The target is a Knr4/Smi1-like domain-containing protein.

Target sequence: MKLAEFIAGIDVGAEQPTEAALTAFETSIGCRLPDDYRRFLLACAGGYHQGGADFNWPHGDWAGSVQEVLGLRTDECSLVQTRQTPQWPTVDELLWIMSDHGGNPICMTIDKAHFGEIWFMDHEMAEYEKPWTLAQAMSDQWGYVLPLAPTFSDFIAGLYEEAAAA

Starting nanobody sequence: QVQLQESGGGLVQAGGSLRLSCAASGNISNIYLIGWYRQAPGKERELVAGIRYGVHIRYADSVKGRFTISRDNAKNTVYLQMNSLKPEDTAVYYCAVIQRRSPRDSEYYYYWGQGTQVTVSS

Folding the sequences together gives this model.
Amino acid sequence: MKLAEFIAGIDVGAEQPTEAALTAFETSIGCRLPDDYRRFLLACAGGYHQGGADFNWPHGDWAGSVQEVLGLRTDECSLVQTRQTPQWPTVDELLWIMSDHGGNPICMTIDKAHFGEIWFMDHEMAEYEKPWTLAQAMSDQWGYVLPLAPTFSDFIAGLYEEAAAA
Amino acid sequence: QVQLQESGGGLVQAGGSLRLSCAASGNISNIYLIGWYRQAPGKERELVAGIRYGVHIRYADSVKGRFTISRDNAKNTVYLQMNSLKPEDTAVYYCAVIQRRSPRDSEYYYYWGQGTQVTVSS
């Protein structure tokens, strides 16, 4: 899916992202975000995706769909608010950027080893597991997070609209 | 509809081995988990071994190193090889499928086999 098509499917409302809000967020997390994601955050305030944005997990036989896109805004689709008060147990290295229809986070990693990679977090496992680290979650033994794409742009490019069910 | 048919349970002495199998049929798509649960008398049903998202294998801590789950995708069959069995492994073993029917479905659907008894004598 092209980025413009992805953005066109989002019900963004009236809020406009600003460079000052982006810089303030980057300061709060202690790193500069990847340039492609920064451009997205300044172009799109986030919201609920209405147009269908499905993804396959590249190493298995499972598929998901983007429902919620977080952005530089002040309501439930807030990147900042979700970072400060996450609904599910998580680790600092996983930046929650979107959600699927089951409330599972779609995250960008901000650790040095995996910087900018896009990963799916299975929140159902978080409810049944001991406290965890990113390294444990990424291992086959835990299966807490699943790699989706090497970059934000690659993740968007791999999104597709299901063939019309009509 | 997912249908599950289990086999391979029985009575075995401690230190012995059993192999469970489960044939899955019906409309199998977008599987979150396929695997094995067990329930001992008076206890809650617990995950023993599962394959999540088609590739991620998980074992209960109590069975790691002794049990091996595997899958034959051509036959839609999952196996549990149980080695070094202990009396504590005595339970009814259930094959399970947990499925989200479409990428946009917010609900998981649970399907269970009828269960097979495994009894480990000392």

All structures and binding outcomes here are computed predictions, and none has been measured in an assay.

Round 1. Relative to the starting design, R52W in CDR2 gives a roughly equivalent predicted binder. Arg52 forms a salt bridge with target Asp122, rests against Met125 and hydrogen-bonds to the backbone of Trp142 and Gly143. Tryptophan keeps only the Met125 contact. Binder Tyr53 and His56 also move from target Trp57 onto Met125, so added packing there may offset the lost polar bonds. The starting design remains the current lead.

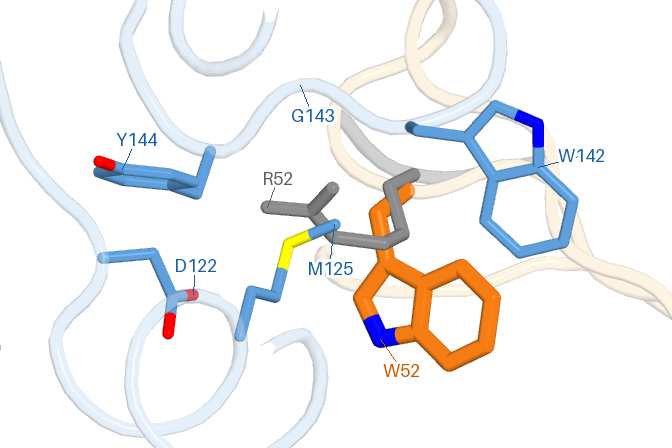
R52W, with the old side chain in gray, the new one in orange, and target Asp122, Met125, Trp142, Gly143 and Tyr144 in blue. Only one of the repeated predictions is pictured each time, with dashes for its possible hydrogen bonds; the text follows the consensus of the predictions, so the two can differ.

Round 2. With H56N in CDR2, the predicted interaction is essentially unaffected. His56 lies against target Trp57 and Gly143, whereas asparagine hydrogen-bonds to the backbone of Asp140. Exchanging ring packing for a polar bond appears to be an even trade, and the substitution is not kept.

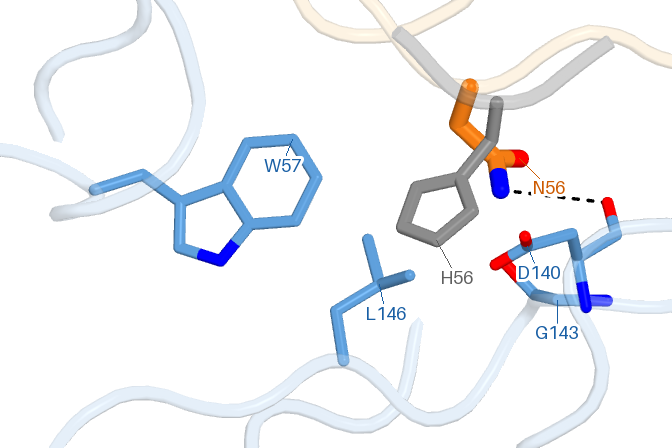
H56N beside target Trp57, Asp140, Gly143 and Leu146.

Round 3. The prediction is that I57T in CDR2 strengthens binding. Isoleucine and threonine alike only graze target Asp140 and Gln141, so local contacts do not explain the gain. The effect may be indirect: in CDR3, Arg100 now meets target Trp62, and Pro103 makes a backbone hydrogen bond with target Ser65. I57T enters the current lead.

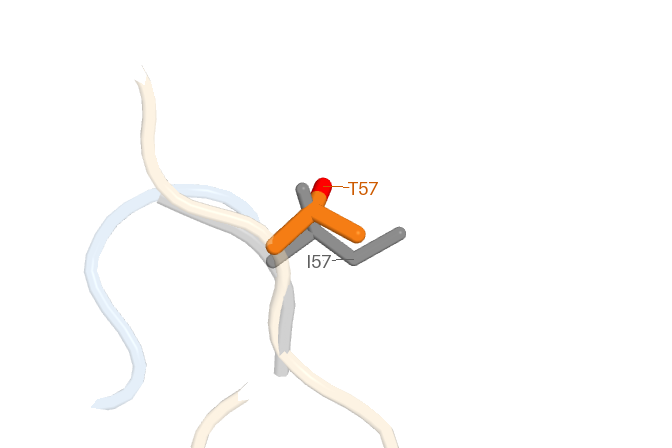
I57T, with no target residue near enough to be drawn.

Round 4. Following I28R/Y32K in CDR1, the target is predicted to be bound better than by the current lead. Tyr32, by now only brushing target Trp62 and Asp122, gives way to a lysine that forms a salt bridge with Glu124. Position 28 goes from no stable contact to the edge of target Asp61, whose backbone gains hydrogen bonds with binder Asn30 and Ile31. Positive charge plausibly suits this acidic surface, though neither substitution is tested alone. Both are carried forward.

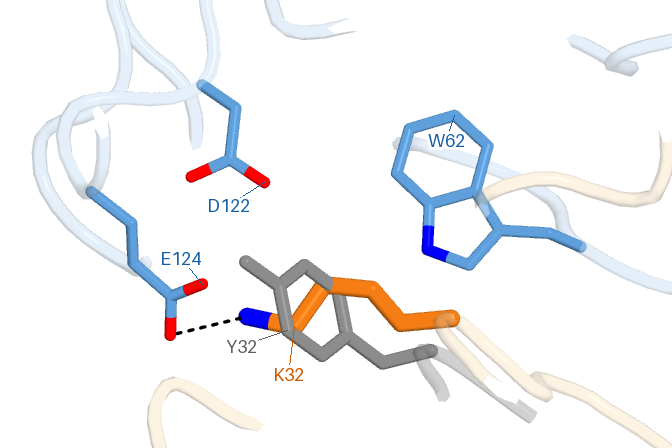
Y32K with target Trp62, Asp122 and Glu124.

Round 5. The binder is changed by N30P in CDR1, and a large predicted impairment follows. Proline lies against target Trp62 and Ala63, but the backbone bonds from binder positions 30 and 31 to target Asp61 disappear. Proline has no amide hydrogen and restricts the backbone, which probably disrupts this pairing. The current lead keeps Asn30.

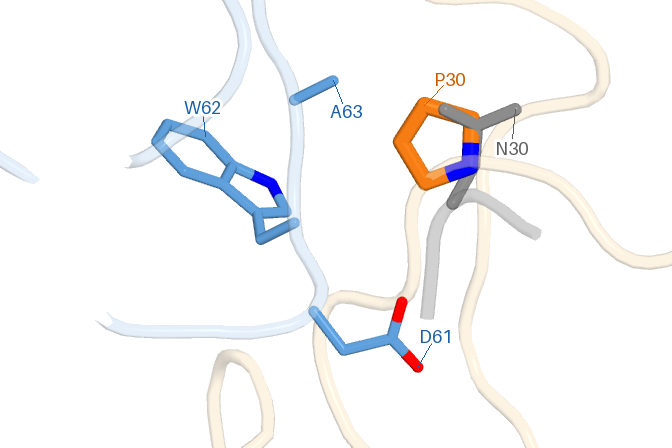
N30P next to target Asp61, Trp62 and Ala63.

Round 6. Compared with the current lead, R28I/Y53G makes a far poorer predicted binder. In CDR2, Tyr53 normally sits among target Trp57, Trp62 and Leu146 and hydrogen-bonds to Asp122, while Arg28 in CDR1 hardly reaches target Asp61. The variant cannot be placed reliably, so its contacts are unknown. Removing the aromatic ring is the likelier cause, although the reversion at 28 may contribute. Neither is kept.

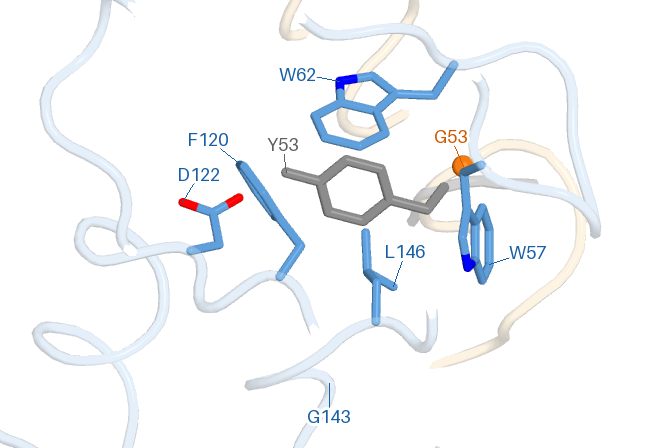
Y53G among target Trp57, Trp62, Phe120, Asp122 and Leu146.

Round 7. With G54D/R100T, the modelled interaction is disfavoured. In CDR2, Asp54 adds packing against target Gly60 and a hydrogen bond to the Asp61 backbone, where glycine makes little contact. In CDR3, Thr100 gives up the arginine's hold on target Trp62 and the Ala63 backbone. The bridge from binder Lys32 to target Glu124 also breaks. These losses, or an added carboxylate near an acidic surface, could be responsible. The pair is dropped.

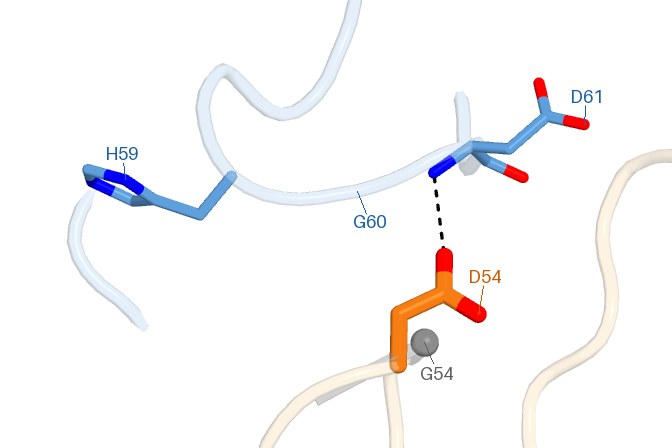
G54D near target His59, Gly60 and Asp61.

Round 8. I98R in CDR3 is expected to strengthen binding. Isoleucine has no lasting contact with the target, but the longer, positively charged arginine reaches Glu124 and forms a salt bridge. Binder Pro103 also gains a backbone hydrogen bond to target Ser65. This single substitution supports the idea that the acidic patch rewards a cation, and Arg98 joins the current lead.

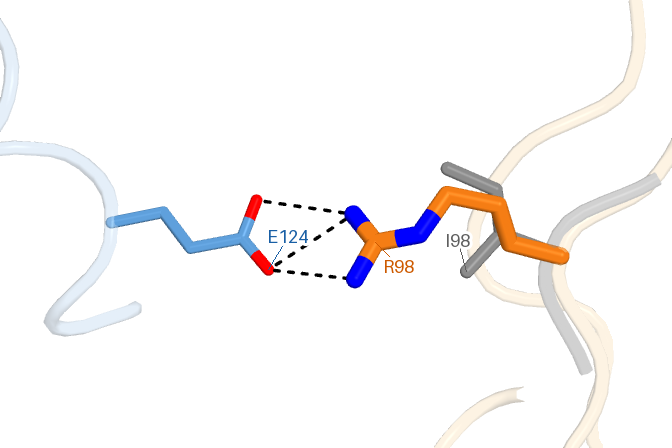
I98R with target Glu124.

Round 9. After K32R/R104W, the target is bound far worse in the prediction than by the current lead. Lys32 in CDR1 normally pairs with target Asp122 and Glu124, and Arg104 in CDR3 with target Asp54 and Glu162. No dependable arrangement emerges for the variant. Tryptophan cannot replace those salt bridges, and arginine may fit poorly at 32 despite keeping the charge, but the effects cannot be separated. Both are discarded.

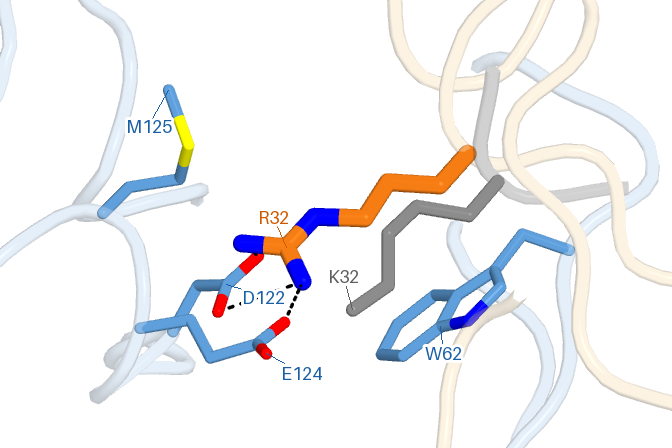
K32R beside target Trp62, Asp122, Glu124 and Met125.

Round 10. The binder receives Y53K/R98Y, and predicted binding is severely impaired. Lys53 still touches target Trp57, Trp62 and Leu146 and forms a salt bridge with Asp122, yet a flexible chain probably fills this pocket less well than a ring. Tyr98 only skims target Glu124, losing the arginine's salt bridge. Either change could account for the decline, and the current lead stands.

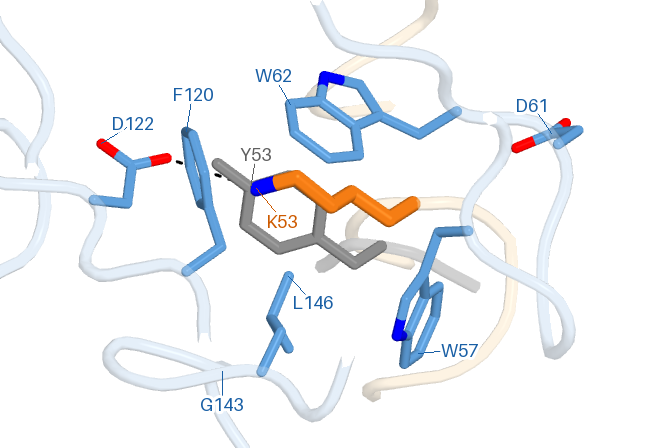
Y53K among target Trp57, Trp62, Phe120, Asp122 and Leu146.

Round 11. Relative to the current lead, Y53N/Y108L yields a much poorer predicted binder. Of the tyrosine's target partners, Asn53 retains only Trp57. In CDR3, Leu108 replaces a hydrogen bond to target Trp62 with packing against Glu124, and binder Lys32 loses its bridge to that glutamate. An underfilled pocket and a nonpolar group beside a charge are both plausible costs. Neither substitution is retained.

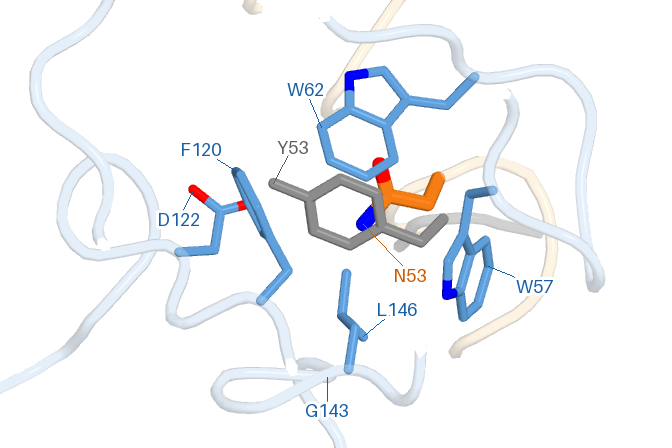
Y53N with target Trp57, Trp62, Phe120, Asp122 and Leu146.

Round 12. Under R98L/R100N in CDR3, the computed interaction is strongly disfavoured. Arg98 loses its bridge to target Glu124, and Arg100 its contacts with target Trp62 and the Ala63 backbone. Neither shorter, neutral replacement engages the target consistently, which suggests that reach and charge matter at one or both positions. The arginines stay.

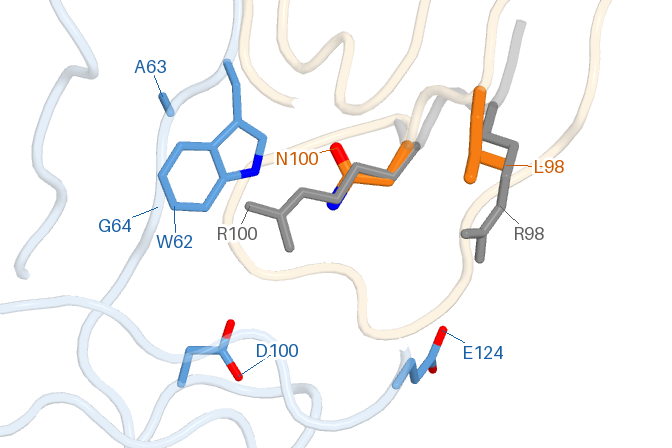
R98L/R100N with target Trp62, Ala63, Gly64, Asp100 and Glu124.

Round 13. The prediction is that Y53T greatly weakens binding. Threonine still touches target Trp57 and Trp62 but reaches neither Leu146 nor Asp122, and the CDR1 backbone bonds to target Asp61 are lost too. Because this substitution comes alone, it isolates the importance of Tyr53, whose ring seems to fill the pocket while delivering a hydroxyl to target Asp122. The current lead is unchanged.

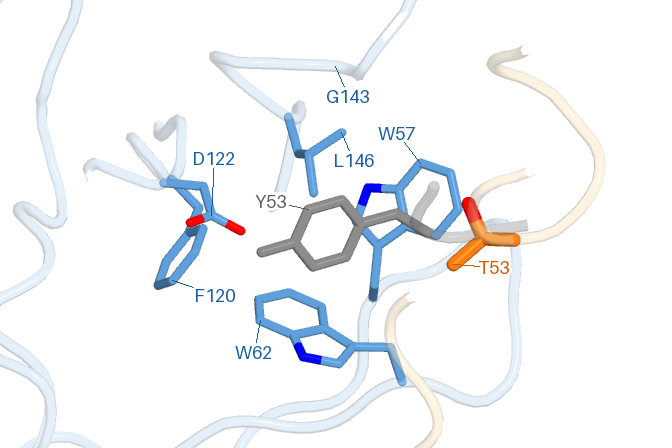
Y53T amid target Trp57, Trp62, Phe120, Asp122 and Leu146.

Round 14. Following R52W/H56I in CDR2, the target is expected to be bound better than by the current lead. Trp52 trades the arginine's salt bridges with target Asp122 and Glu124 for contact with Met125. Where histidine meets target Asp140 and Gly143, Ile56 settles against Met125, Gly143 and Leu146. Binder Thr57 and Arg58 gain hydrogen bonds to the target backbone at Asp140 and Met125, respectively.

R52W alone is neutral in round 1, so the gain may come from Ile56, from the hydrophobic pair together, or from Lys32 and Arg98 now serving the target's acidic patch. Both substitutions are carried forward.

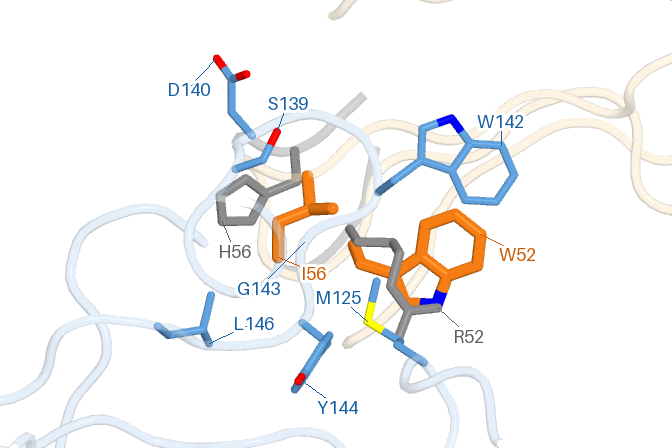
R52W/H56I near target Met125, Asp140, Trp142, Gly143 and Leu146.

Round 15. The binder is changed by Y53G/I56V, and the predicted result is a large impairment. Gly53 scarcely contacts the target, vacating the tyrosine's pocket, while Val56 leaves target Met125, Gly143 and Leu146 for Trp57. The nanobody shifts, losing its CDR1 backbone bonds to target Asp61 and the bridge from Lys32 to target Glu124. The missing ring probably matters most, though valine is not tested separately. The pair is set aside.

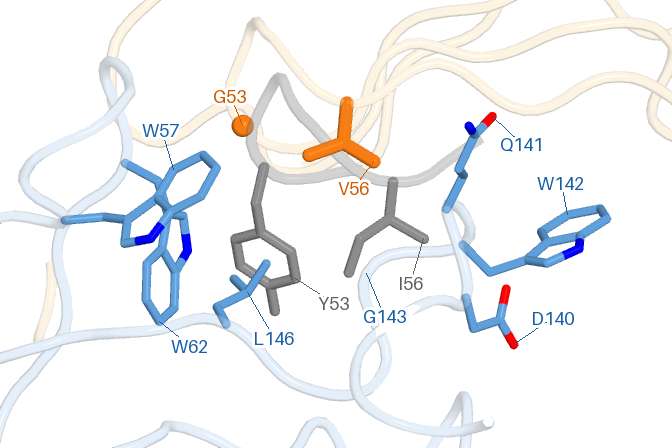
Y53G/I56V with target Trp57, Trp62, Asp140, Gly143 and Leu146.

Round 16. Against the current lead, W52I/Y53G makes a poorer predicted binder. The nanobody again changes position: Ile52 lies on target Trp142, Gly143 and Leu146 instead of Met125, and Gly53 has only a backbone bond with target Asp61. The new isoleucine packing may partly compensate for the ring, since the decline is milder than in the other Y53G variants. Neither substitution is adopted.

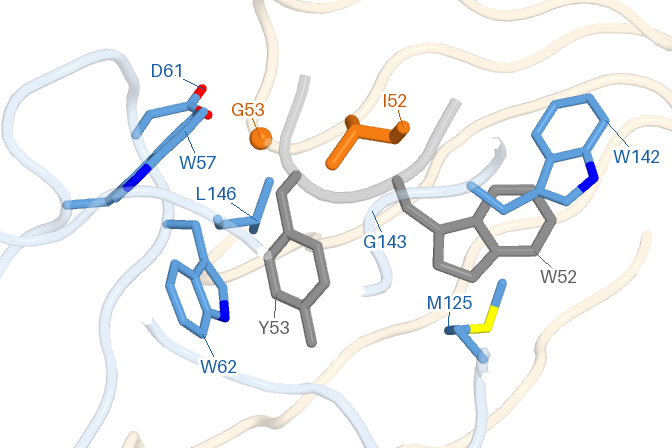
W52I/Y53G with target Trp57, Asp61, Trp62, Met125, Trp142 and Leu146.

Round 17. With W52V, the predicted interaction is disfavoured. Valine still touches target Met125, but binder Ile56 loses target Leu146, and the hydrogen bonds from binder Thr57 and Arg58 to target Asp140 and Met125 disappear. The bulk of tryptophan may help seat the rest of CDR2. The current lead keeps Trp52.

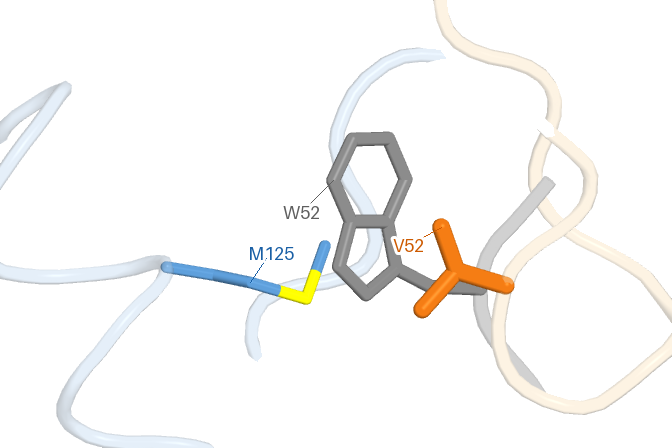
W52V beside target Met125.

The best design overall is the lead from round 14, carrying I28R/Y32K/R52W/H56I/I57T/I98R. It is predicted to bind far better than the starting nanobody, and its interface is modelled with confidence.

Final sequence: QVQLQESGGGLVQAGGSLRLSCAASGNRSNIKLIGWYRQAPGKERELVAGIWYGVITRYADSVKGRFTISRDNAKNTVYLQMNSLKPEDTAVYYCAVRQRRSPRDSEYYYYWGQGTQVTVSS

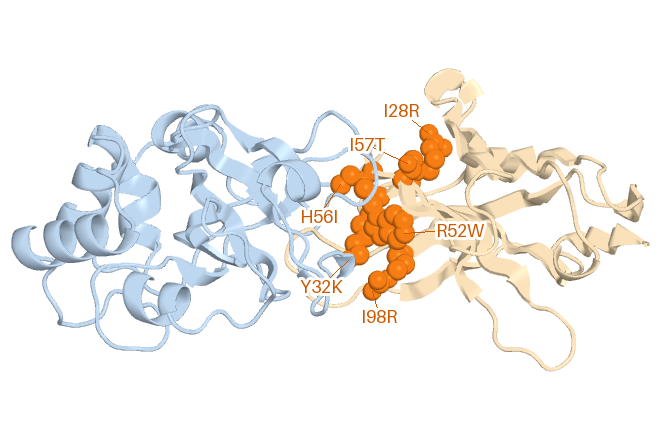
The whole final complex, with the target in pale blue, the binder in pale orange and side chains that differ from the start as orange spheres.

The predictions favour a binder anchored by tyrosine at 53, with its ring among target Trp57, Trp62, Phe120 and Leu146 and a hydrogen bond to Asp122. Beside it, they favour a bulky tryptophan at 52 together with a hydrophobic isoleucine at 56, covering target Met125 and Leu146. Threonine is preferred to isoleucine at 57, for reasons the contacts leave unclear.

Around this core, the predictions favour long, positively charged side chains: Lys32 and Arg98 facing the target's Asp122 and Glu124 patch, Arg104 facing target Asp54 and Glu162, and Arg100 reaching the target backbone at Ala63. Of these, only Arg98 is supported by a single substitution. Binder positions 30 and 31 appear to need a backbone free to pair with target Asp61.

The changes to avoid, on these predictions, are proline at 30, a small or non-aromatic residue at 53 and valine in place of Trp52. Removing the CDR3 arginines at 98, 100 or 104 also looks costly, although each removal is seen only alongside another substitution.